# Fitting a minibinder to Endonuclease III

A phenylalanine sits in a loop of Endonuclease III from Leptospiraceae, its aromatic ring standing out in a site rich in polar and positively charged side chains. This DNA repair enzyme is the target of a 65-residue minibinder with three helices.

Target sequence: MPDPYADFERQKKLVRKLYPRMARRYGQPVCPLHYDPTRPWQLVIAVILSAQCTDERVNQVTPALFAEFTELPQFYQKPIQLLEEKIYSTGFYKNKAKSIQGFARKLDQDLQDSIPTDLKTLQSLPGVGRKTANVVQNELFKTAEGVVVDTHVARISRLWGLSQAPKANAIQIERDLMQILPRQYWLYWSLYLIFLGREFCKARKPDCAGCYLNTVCPAAAS

Starting binder: MKTLKELGLSEKQFEKYLEEYLYDMLKIEGMSSSEIKDIIKEKNYKIENFLEELEYDISEKLEEE

Computed backbone of the complex, before any changes:
């Protein structure tokens, strides 16, 4: 049996090499999804739209969406077909519309348009799963009670040997990361991996030769 | 699809891999099994939004065979 203590120490050592290099390149990034900071519920809706959709596509959709749905009650008072039409190009539009409508109704009717600050309460909102809750907490409140796991984070975490969980098991991948990462890394870790995944560590044909992490990356040796 | 032709998949094989991919990735997004089944049945998706990840996933599975 492999020594799990030895693997754990190796993983901790690895992330302490990677994080400073990513922080140097990417700084203190903000969520790339556009929203009006005076209407923070727009962020929650944008994150729902970003499910299996590029941030660029979401940002192309949200100006027209938020110009027609300017106030939170409109999302559940107007016919759902109008919402579906506005978000169509983001894919999964029927499910996304239902999630947005449920979220908007709950926030408006029961929570006085106030977005909860803690992860548990955020996750209890209709249409808001673990990933969305983590992203919203990170962006709106600059706090982290977990680590965001999207498709980029899941892929790269497995690539770097930070989790052996199946890539579909985002919950277990998040748990594995939380045991390895120092708490102060949780806020930005996932954004750094997302930017790295776009710039160098792409799913298909990664640019390992150009990657600034190639001298410390455990996968670059291949 | 350029890369799908290179993989040499039948329509049945492609549909199988696509459905497996959707199930896995939408679970990451927090969707329930019943929601995912409805998405697949109604074809409520746009492959172009996730094509590169899909091709990577299929290629990886074929190499394991």
């Amino acid at each position: 049996m492999p020594d799990p203590y030895a693997d754990f120490e190796r993983q901790k050592k690895l992330v302490r090499k990677l994080y400073p290099r990513m922080a140097r390149r990417y700084g203190q990034p903000v969520c790339p999804l556009h929203y009006d900071p005076t209407r923070p519920w727009q962020l929650v809706i944008a994150v729902i739209l970003s499910a299996q959709c590029t941030d660029e596509r979401v940002n192309q959709v949200t100006p027209a969406l938020f110009a027609e749905f300017t106030e939170l009650p409109q999302f559940y008072q107007k016919p759902i077909q109008l919402l579906e039409e506005k978000i169509y190009s983001t894919g999964f539009y029927k499910n996304k519309a239902k999630s947005i409508q449920g979220f908007a109704r709950k926030l408006d009717q029961d929570l006085q348009d106030s977005i909860p600050t803690d992860l548990k309460t955020l996750q209890s909102l209709p249409g808001v799963g673990r990933k969305t809750a983590n992203v919203v907490q990170n962006e709106l409140f600059k706090t982290a009670e977990g680590v965001v796991v999207d498709t980029h984070v899941a892929r790269i975490s497995r690539l770097w040997g930070l989790s052996q969980a199946p890539k579909a098991n985002a919950i277990q991948i998040e748990r594995d990361l939380m045991q390895i990462l120092p708490r102060q890394y949780w806020l930005y870790w996932s954004l750094y991996l997302i930017f790295l995944g776009r710039e160098f560590c792409k799913a298909r044909k990664p640019d390992c030769a150009g990657c600034y992490l190639n001298t410390v990356c455990p996968a670059a040796a291949s | 699809m350029k890369t799908l032709k290179e993989l040499g998949l039948s329509e049945k094989q492609f549909e199988k891999y696509l459905e497996e991919y959707l199930y896995d990735m939408l679970k990451i997004e927090g969707m329930s099994s019943s929601e995912i089944k409805d998405i697949i049945k109604e074809k409520n998706y746009k492959i172009e939004n996730f094509l590169e990840e899909l091709e990577y996933d299929i290629s990886e599975k074929l190499e394991e065979e």

Each step makes one or more swaps in the parent sequence, the best binder so far. All structures and binding changes here are computed predictions, not experimental observations.

## Step 1: L26Y/E29P/K46A

What happens when helix 1 takes a tyrosine and a proline, and a loop lysine becomes alanine?

Result: The variant is far inferior by the score. In the parent sequence, L26 touches target F92, E29 bonds with target Q52 and K131, and K46 rests against target Y88, S89 and G91. The variant cannot be placed reliably. Proline may disturb the helix, but its effect is not isolated.

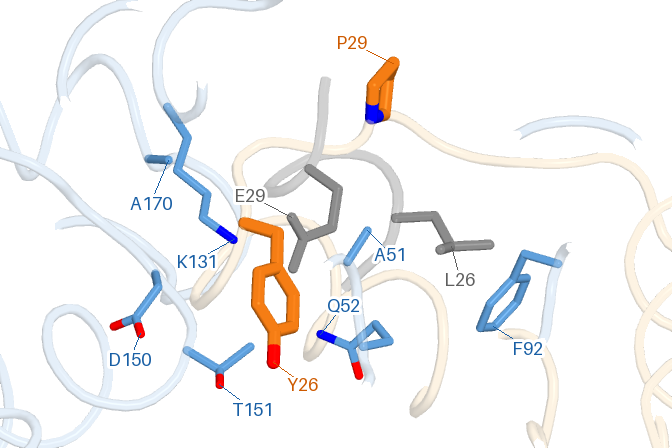
L26Y/E29P is overlaid on the earlier pose, with old side chains gray, new ones orange, and target residues such as Q52, F92 and K131 blue. Only one of the repeated predictions is pictured each time, with dashes for its possible hydrogen bonds; the text goes by what most predictions agree on, which may be fewer bonds.

## Step 2: L22S/F50S

How do serines fare in place of two hydrophobic residues in helices 1 and 3?

Result: The pair is predicted to be very harmful. Binder L22 and F50 both lie against target F92, and without them no dependable binding arrangement emerges. Small, polar serines probably cover the ring poorly.

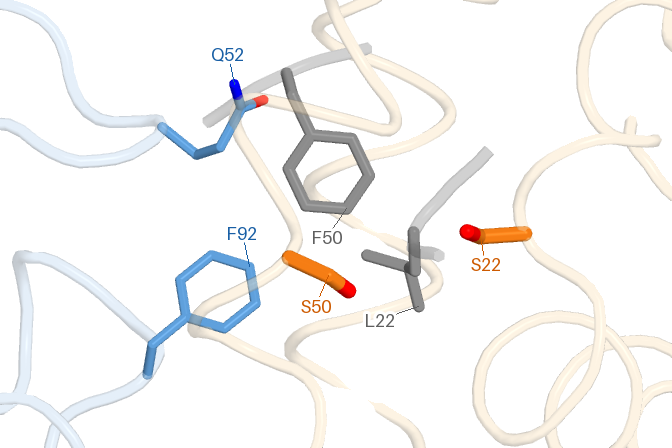
L22S/F50S is overlaid on the earlier pose near target Q52 and F92.

## Step 3: M31F

What does an aromatic ring do in the loop after helix 1?

Result: Superior by the score, this design becomes the parent sequence. Binder M31 only grazes target N95, whereas F31 settles against it, perhaps because a rigid ring offers a broader surface. The gain comes despite binder N44 losing its hydrogen bond to the backbone of target Y93.

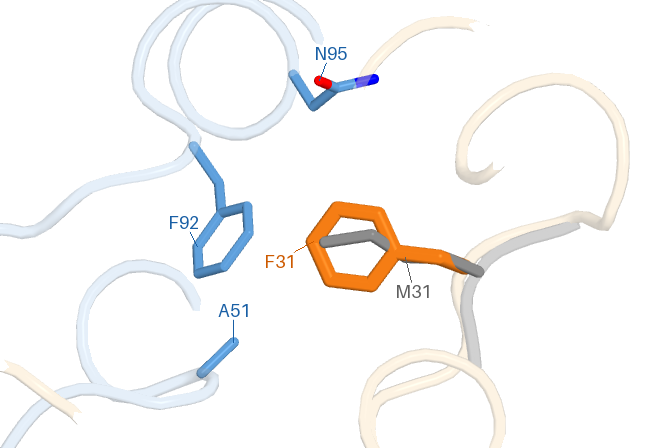
M31F is shown with target A51, F92 and N95.

## Step 4: L22A/E29N/E35A

What follows from shortening three side chains in helices 1 and 2?

Result: The predicted harm is large, and the binder's placement becomes uncertain. Binder E35 hardly reaches target N95, so likelier causes are trimming L22 beside target F92 and neutralizing E29, which pairs with target K131.

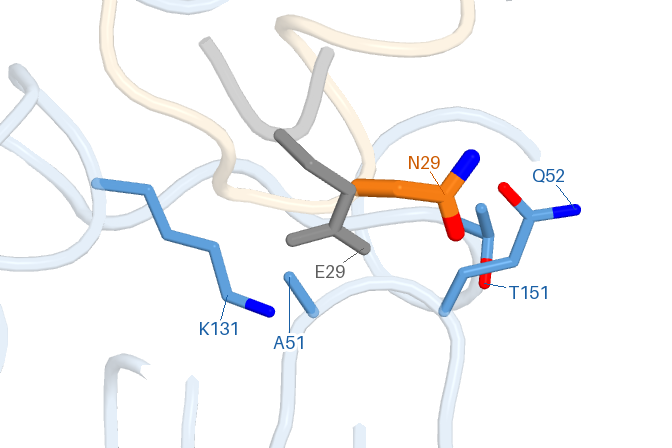
E29N is shown with target A51, Q52, K131 and T151.

## Step 5: E29T/N49Y/F50L

How does threonine in helix 1 combine with tyrosine and leucine in helix 3?

Result: By the score, the combination is far inferior. It replaces binder E29's charge beside target K131, N49's amide bonded to the backbone of target S89 and T90, and F50's ring against target F92. With no trustworthy model of the new complex, any of these could be responsible.

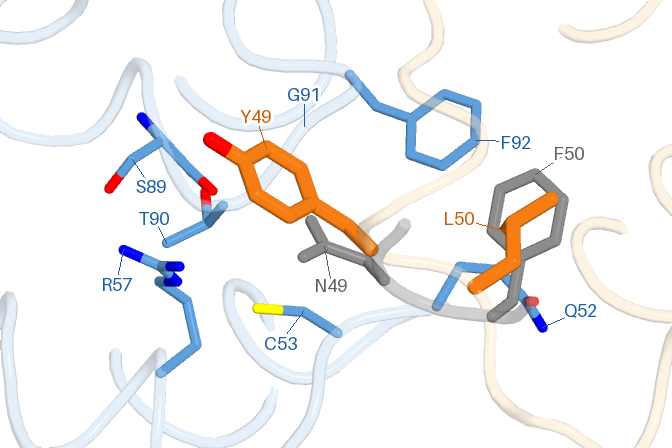
N49Y/F50L is shown with target C53, S89, T90 and F92.

## Step 6: E42R/N49A/Y56T

What about a charge reversal in helix 2 with two smaller residues in helix 3?

Result: These swaps are predicted to be harmful. Binder A49 cannot make asparagine's side-chain hydrogen bonds to target S89 and T90. Binder T56 still touches target A203 but loses R155, while R42 finds no lasting partner where E42 brushes target K94.

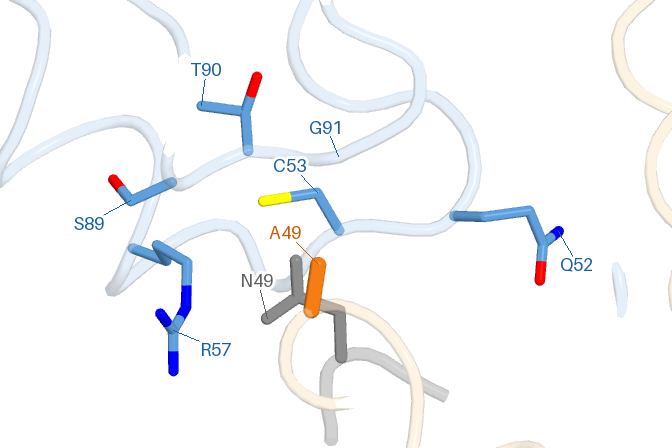
N49A is shown with target C53, S89, T90 and G91.

## Step 7: I28M/N44D

What comes of methionine in helix 1 and aspartate in the loop after helix 2?

Result: The pair is predicted to be helpful and enters the parent sequence. Binder M28 keeps isoleucine's contacts with target D150, A168 and A170 and adds T151, A154 and K167. Where binder N44 only skims the target, D44 hydrogen-bonds to the backbone of target F92, Y93 and K94. Binder E53 also gains a salt bridge to target R155.

Methionine's flexible reach and aspartate's ability to accept bonds from backbone amides may both contribute.

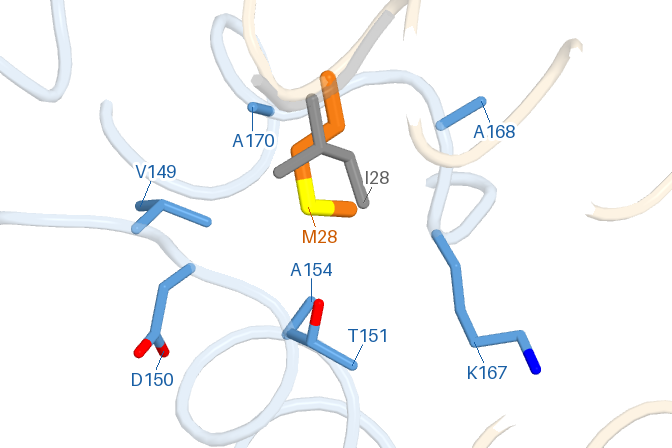
I28M is shown with target D150, T151, A154, K167, A168 and A170.

## Step 8: I39A

What happens when an isoleucine in helix 2 shrinks to alanine?

Result: The swap is predicted to be harmless but brings no clear gain, so it is not kept. Binder A39 retains the contact with target F92 and gives up N95. Binder F31 now reaches target F92, possibly compensating, while binder E29 loses its bond to the backbone of target Q52.

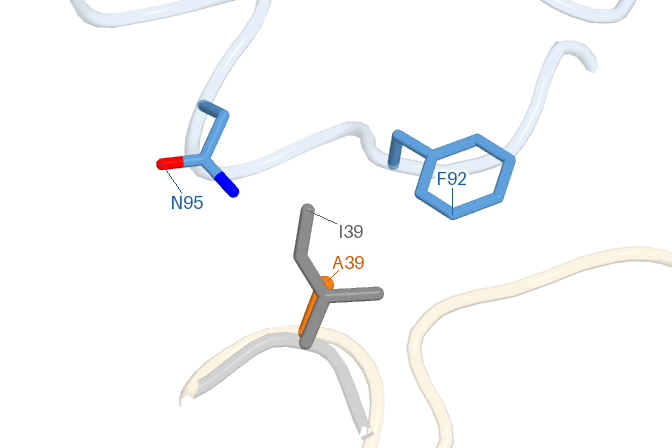
I39A is shown with target F92 and N95.

## Step 9: D38E/K46R

How do longer side chains of unchanged charge fare in helix 2 and the following loop?

Result: The variant is inferior by the score. Neither residue at binder position 38 holds a steady target contact. Binder R46 touches target S89 and G91 but loses lysine's hydrogen bond and packing with target Y88, suggesting a poorer fit for arginine's broad tip.

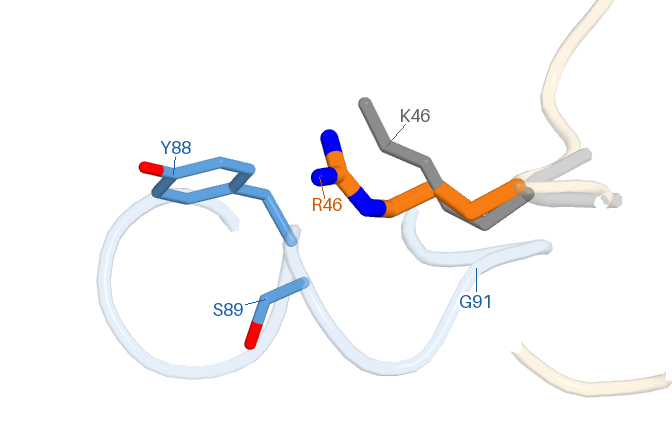
K46R is shown with target Y88, S89 and G91.

## Step 10: N49D/F50H/E52D

What do two aspartates and a histidine do in helix 3?

Result: Together they are predicted to be very harmful. Binder D49 touches target T54 instead of bonding to S89 and T90, H50 leaves target F92 for Q52, and D52 scarcely reaches target R204. Binder L22 also loses target F92, so the disruption appears to spread.

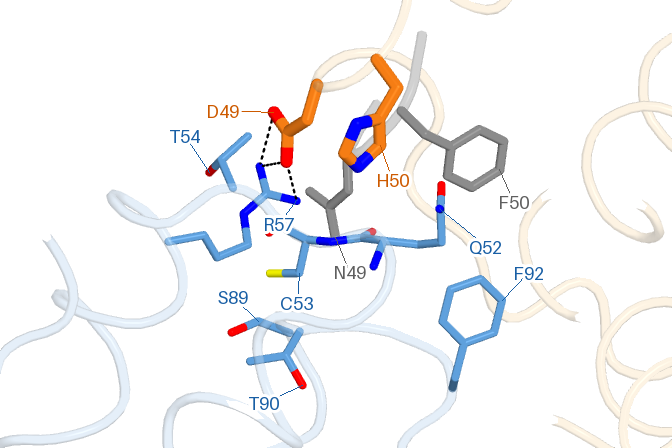
N49D/F50H is shown with target Q52, T54, S89, T90 and F92.

## Step 11: E35Q/K46R

What if the loop arginine comes with a glutamine in helix 2?

Result: This pairing is inferior by the score. Binder Q35 turns a contact with target N95 into a hydrogen bond, while R46 touches target Y88 without lysine's hydrogen bond. Both arginine variants lack that bond, a plausible cause, though neither tests arginine alone.

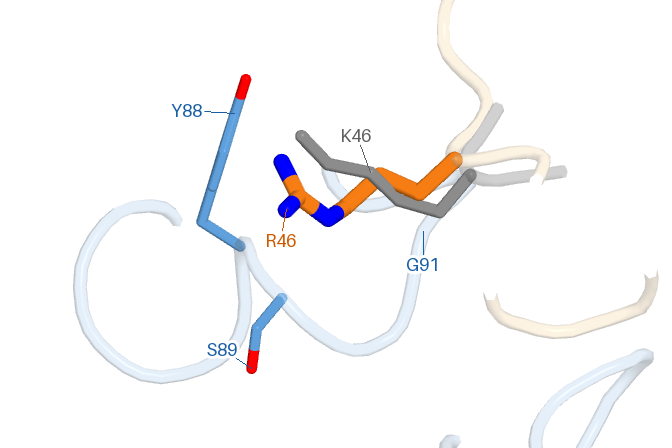
K46R is shown beside target Y88, S89 and G91.

## Step 12: M1Q/E55F

How does the binder respond to glutamine at its start and phenylalanine in helix 3?

Result: The score is about level, and the parent sequence stays. Binder position 1 has little target contact either way. Binder F55 lies against target R204 where E55 forms a salt bridge, so packing may substitute for charge pairing.

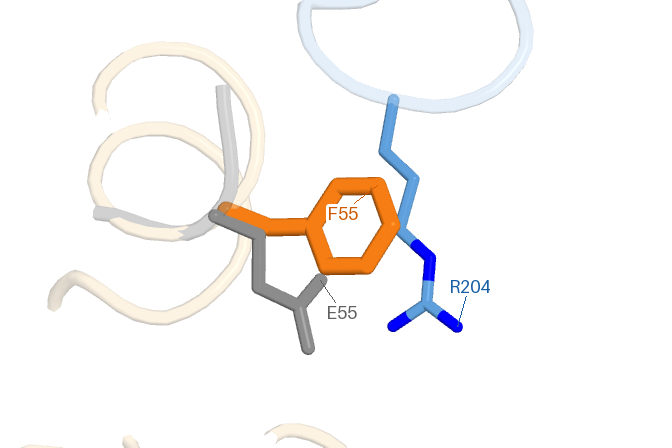
E55F is shown with target R204.

## Step 13: D44S/D57N

What follows when aspartates in a loop and helix 3 turn neutral?

Result: The change is predicted to be harmful. Binder S44 keeps the backbone-to-backbone bond with target F92 but loses aspartate's side-chain bonds to the target backbone. Binder N57 cannot form D57's salt bridge with target K167. Either loss could matter.

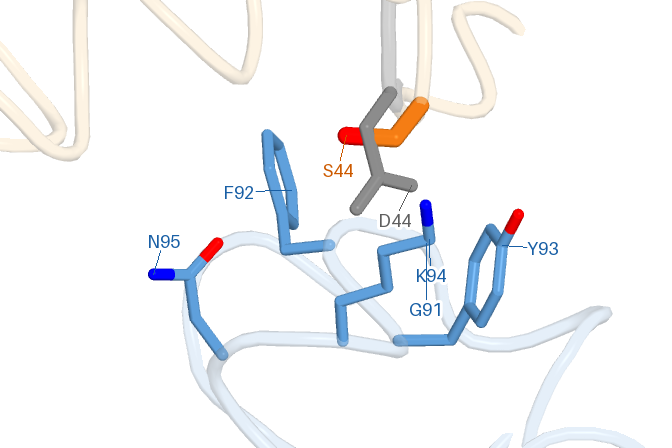
D44S is shown with target F92, Y93 and K94.

## Step 14: N49D

What does exchanging an amide for a carboxylate in helix 3 do alone?

Result: The single swap is inferior by the score. Binder N49 touches target C53 and bonds to the backbone of target S89 and T90, while D49 holds no steady contact. Aspartate cannot donate hydrogen bonds as asparagine does, which probably explains this. Binder Y21, M25 and D44 lose interactions too.

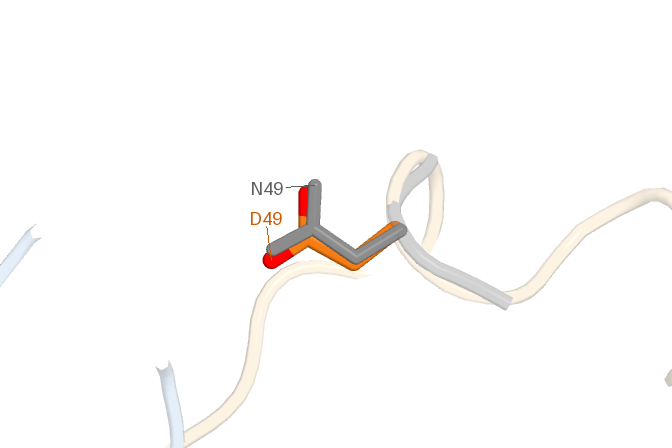
N49D is shown with the old binder overlaid on the new pose and no target residue near enough to draw.

## Step 15: E42F/E52Q/E55S

What happens when three glutamates in helices 2 and 3 become uncharged residues?

Result: The prediction is strongly harmful. Binder E42 pairs with target K94, while E52 touches target R204 and E55 pairs with it. No replacement keeps a steady contact, and binder E53 loses its bridge to target R155. Since step 12 tolerates a neutral residue at position 55, the combined loss seems likelier to matter than that one charge.

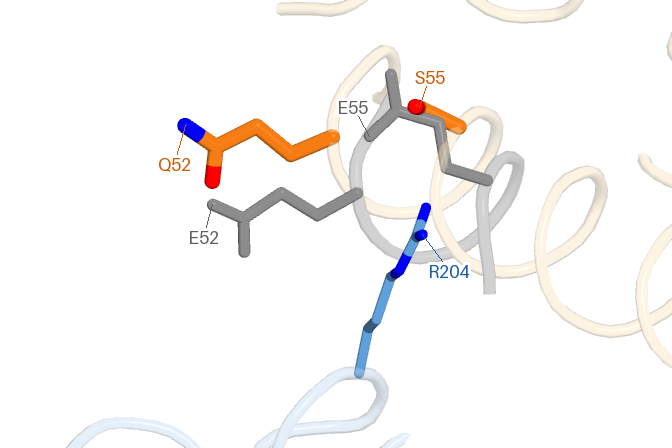
E52Q/E55S is shown with target R204.

## Step 16: M25A/E29D/I39A

What comes of two alanines and a shorter acid in helices 1 and 2?

Result: The design is superior by the score and becomes the parent sequence. Binder D29 preserves glutamate's hydrogen bonds to target Q52 and its salt bridge to target K131. Binder A25 keeps target Q52 but releases K167, and A39 keeps target F92 but releases N95.

Binder Y21 and L26 now press against target Q52, and F31 against target F92, so smaller side chains may let their neighbors close in. I39A alone is neutral, which points to the other swaps or the combination.

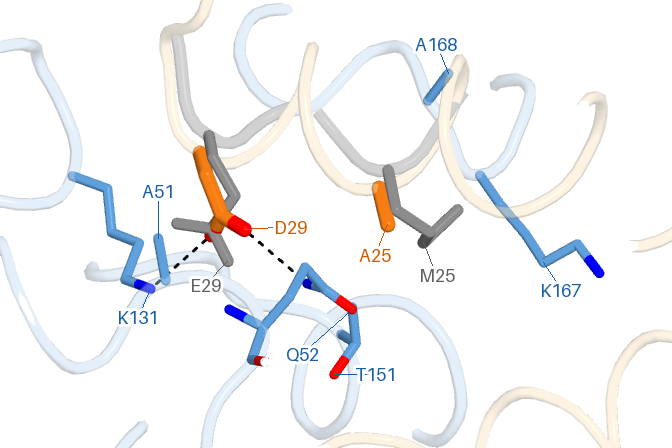
M25A/E29D is shown with target A51, Q52, K131 and K167.

## Step 17: K2Q/A39L/D57E

How does glutamine near the start combine with larger residues in helices 2 and 3?

Result: The set is predicted to be harmful. Binder position 2 still lacks a steady contact, and E57 keeps the salt bridge to target K167. Binder L39 touches target N95 as well as F92, but binder F31, E35 and E42 lose target F92, N95 and K94, respectively. Leucine's shape may displace them.

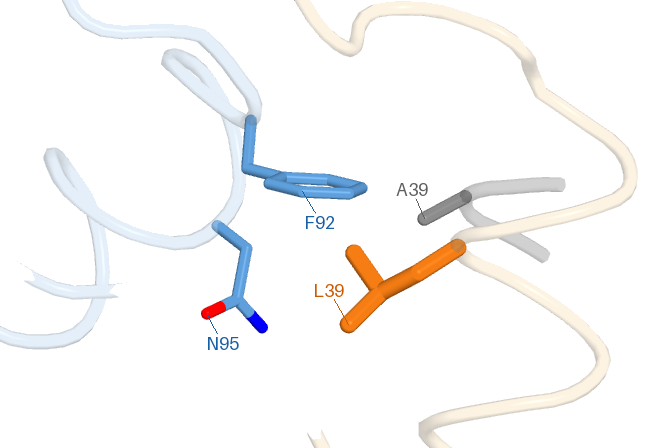
A39L is shown with target F92 and N95.

## The design with M25A/I28M/E29D/M31F/I39A/N44D

The best design comes from step 16 and also carries the swaps of steps 3 and 7. It is far superior to the start by the score, and its interface is predicted with confidence.

Final binder: MKTLKELGLSEKQFEKYLEEYLYDALKMDGFSSSEIKDAIKEKDYKIENFLEELEYDISEKLEEE

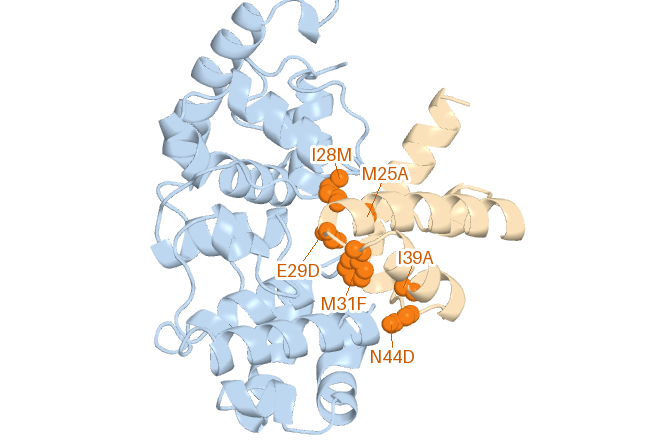
The final complex shows the target in pale blue, the binder in pale orange, and side chains that differ from the start as orange spheres.

## What does this target want from a binder?

Around target F92, the predictions favor hydrophobic cover from binder L22, L26, F31, Y45 and F50, with alanine sufficient at position 39. Near target Q52 and K131, they favor an acid at binder position 29, with aspartate doing well alongside a small A25. A flexible binder M28 reaches target T151 and A154.

Along target Y88 to K94, they favor specific hydrogen-bonding groups: aspartate at binder position 44, lysine at 46 and asparagine at 49. Binder acids E42, E55, D57 and E60 complement target K94, R204 and K167.

The predictions disfavor designs that shrink binder L22 or F50, remove the charge at 29, put arginine at 46, replace N49 or strip several acids together. Of these warnings, only N49D is tested alone, so the others remain inferences from combined swaps.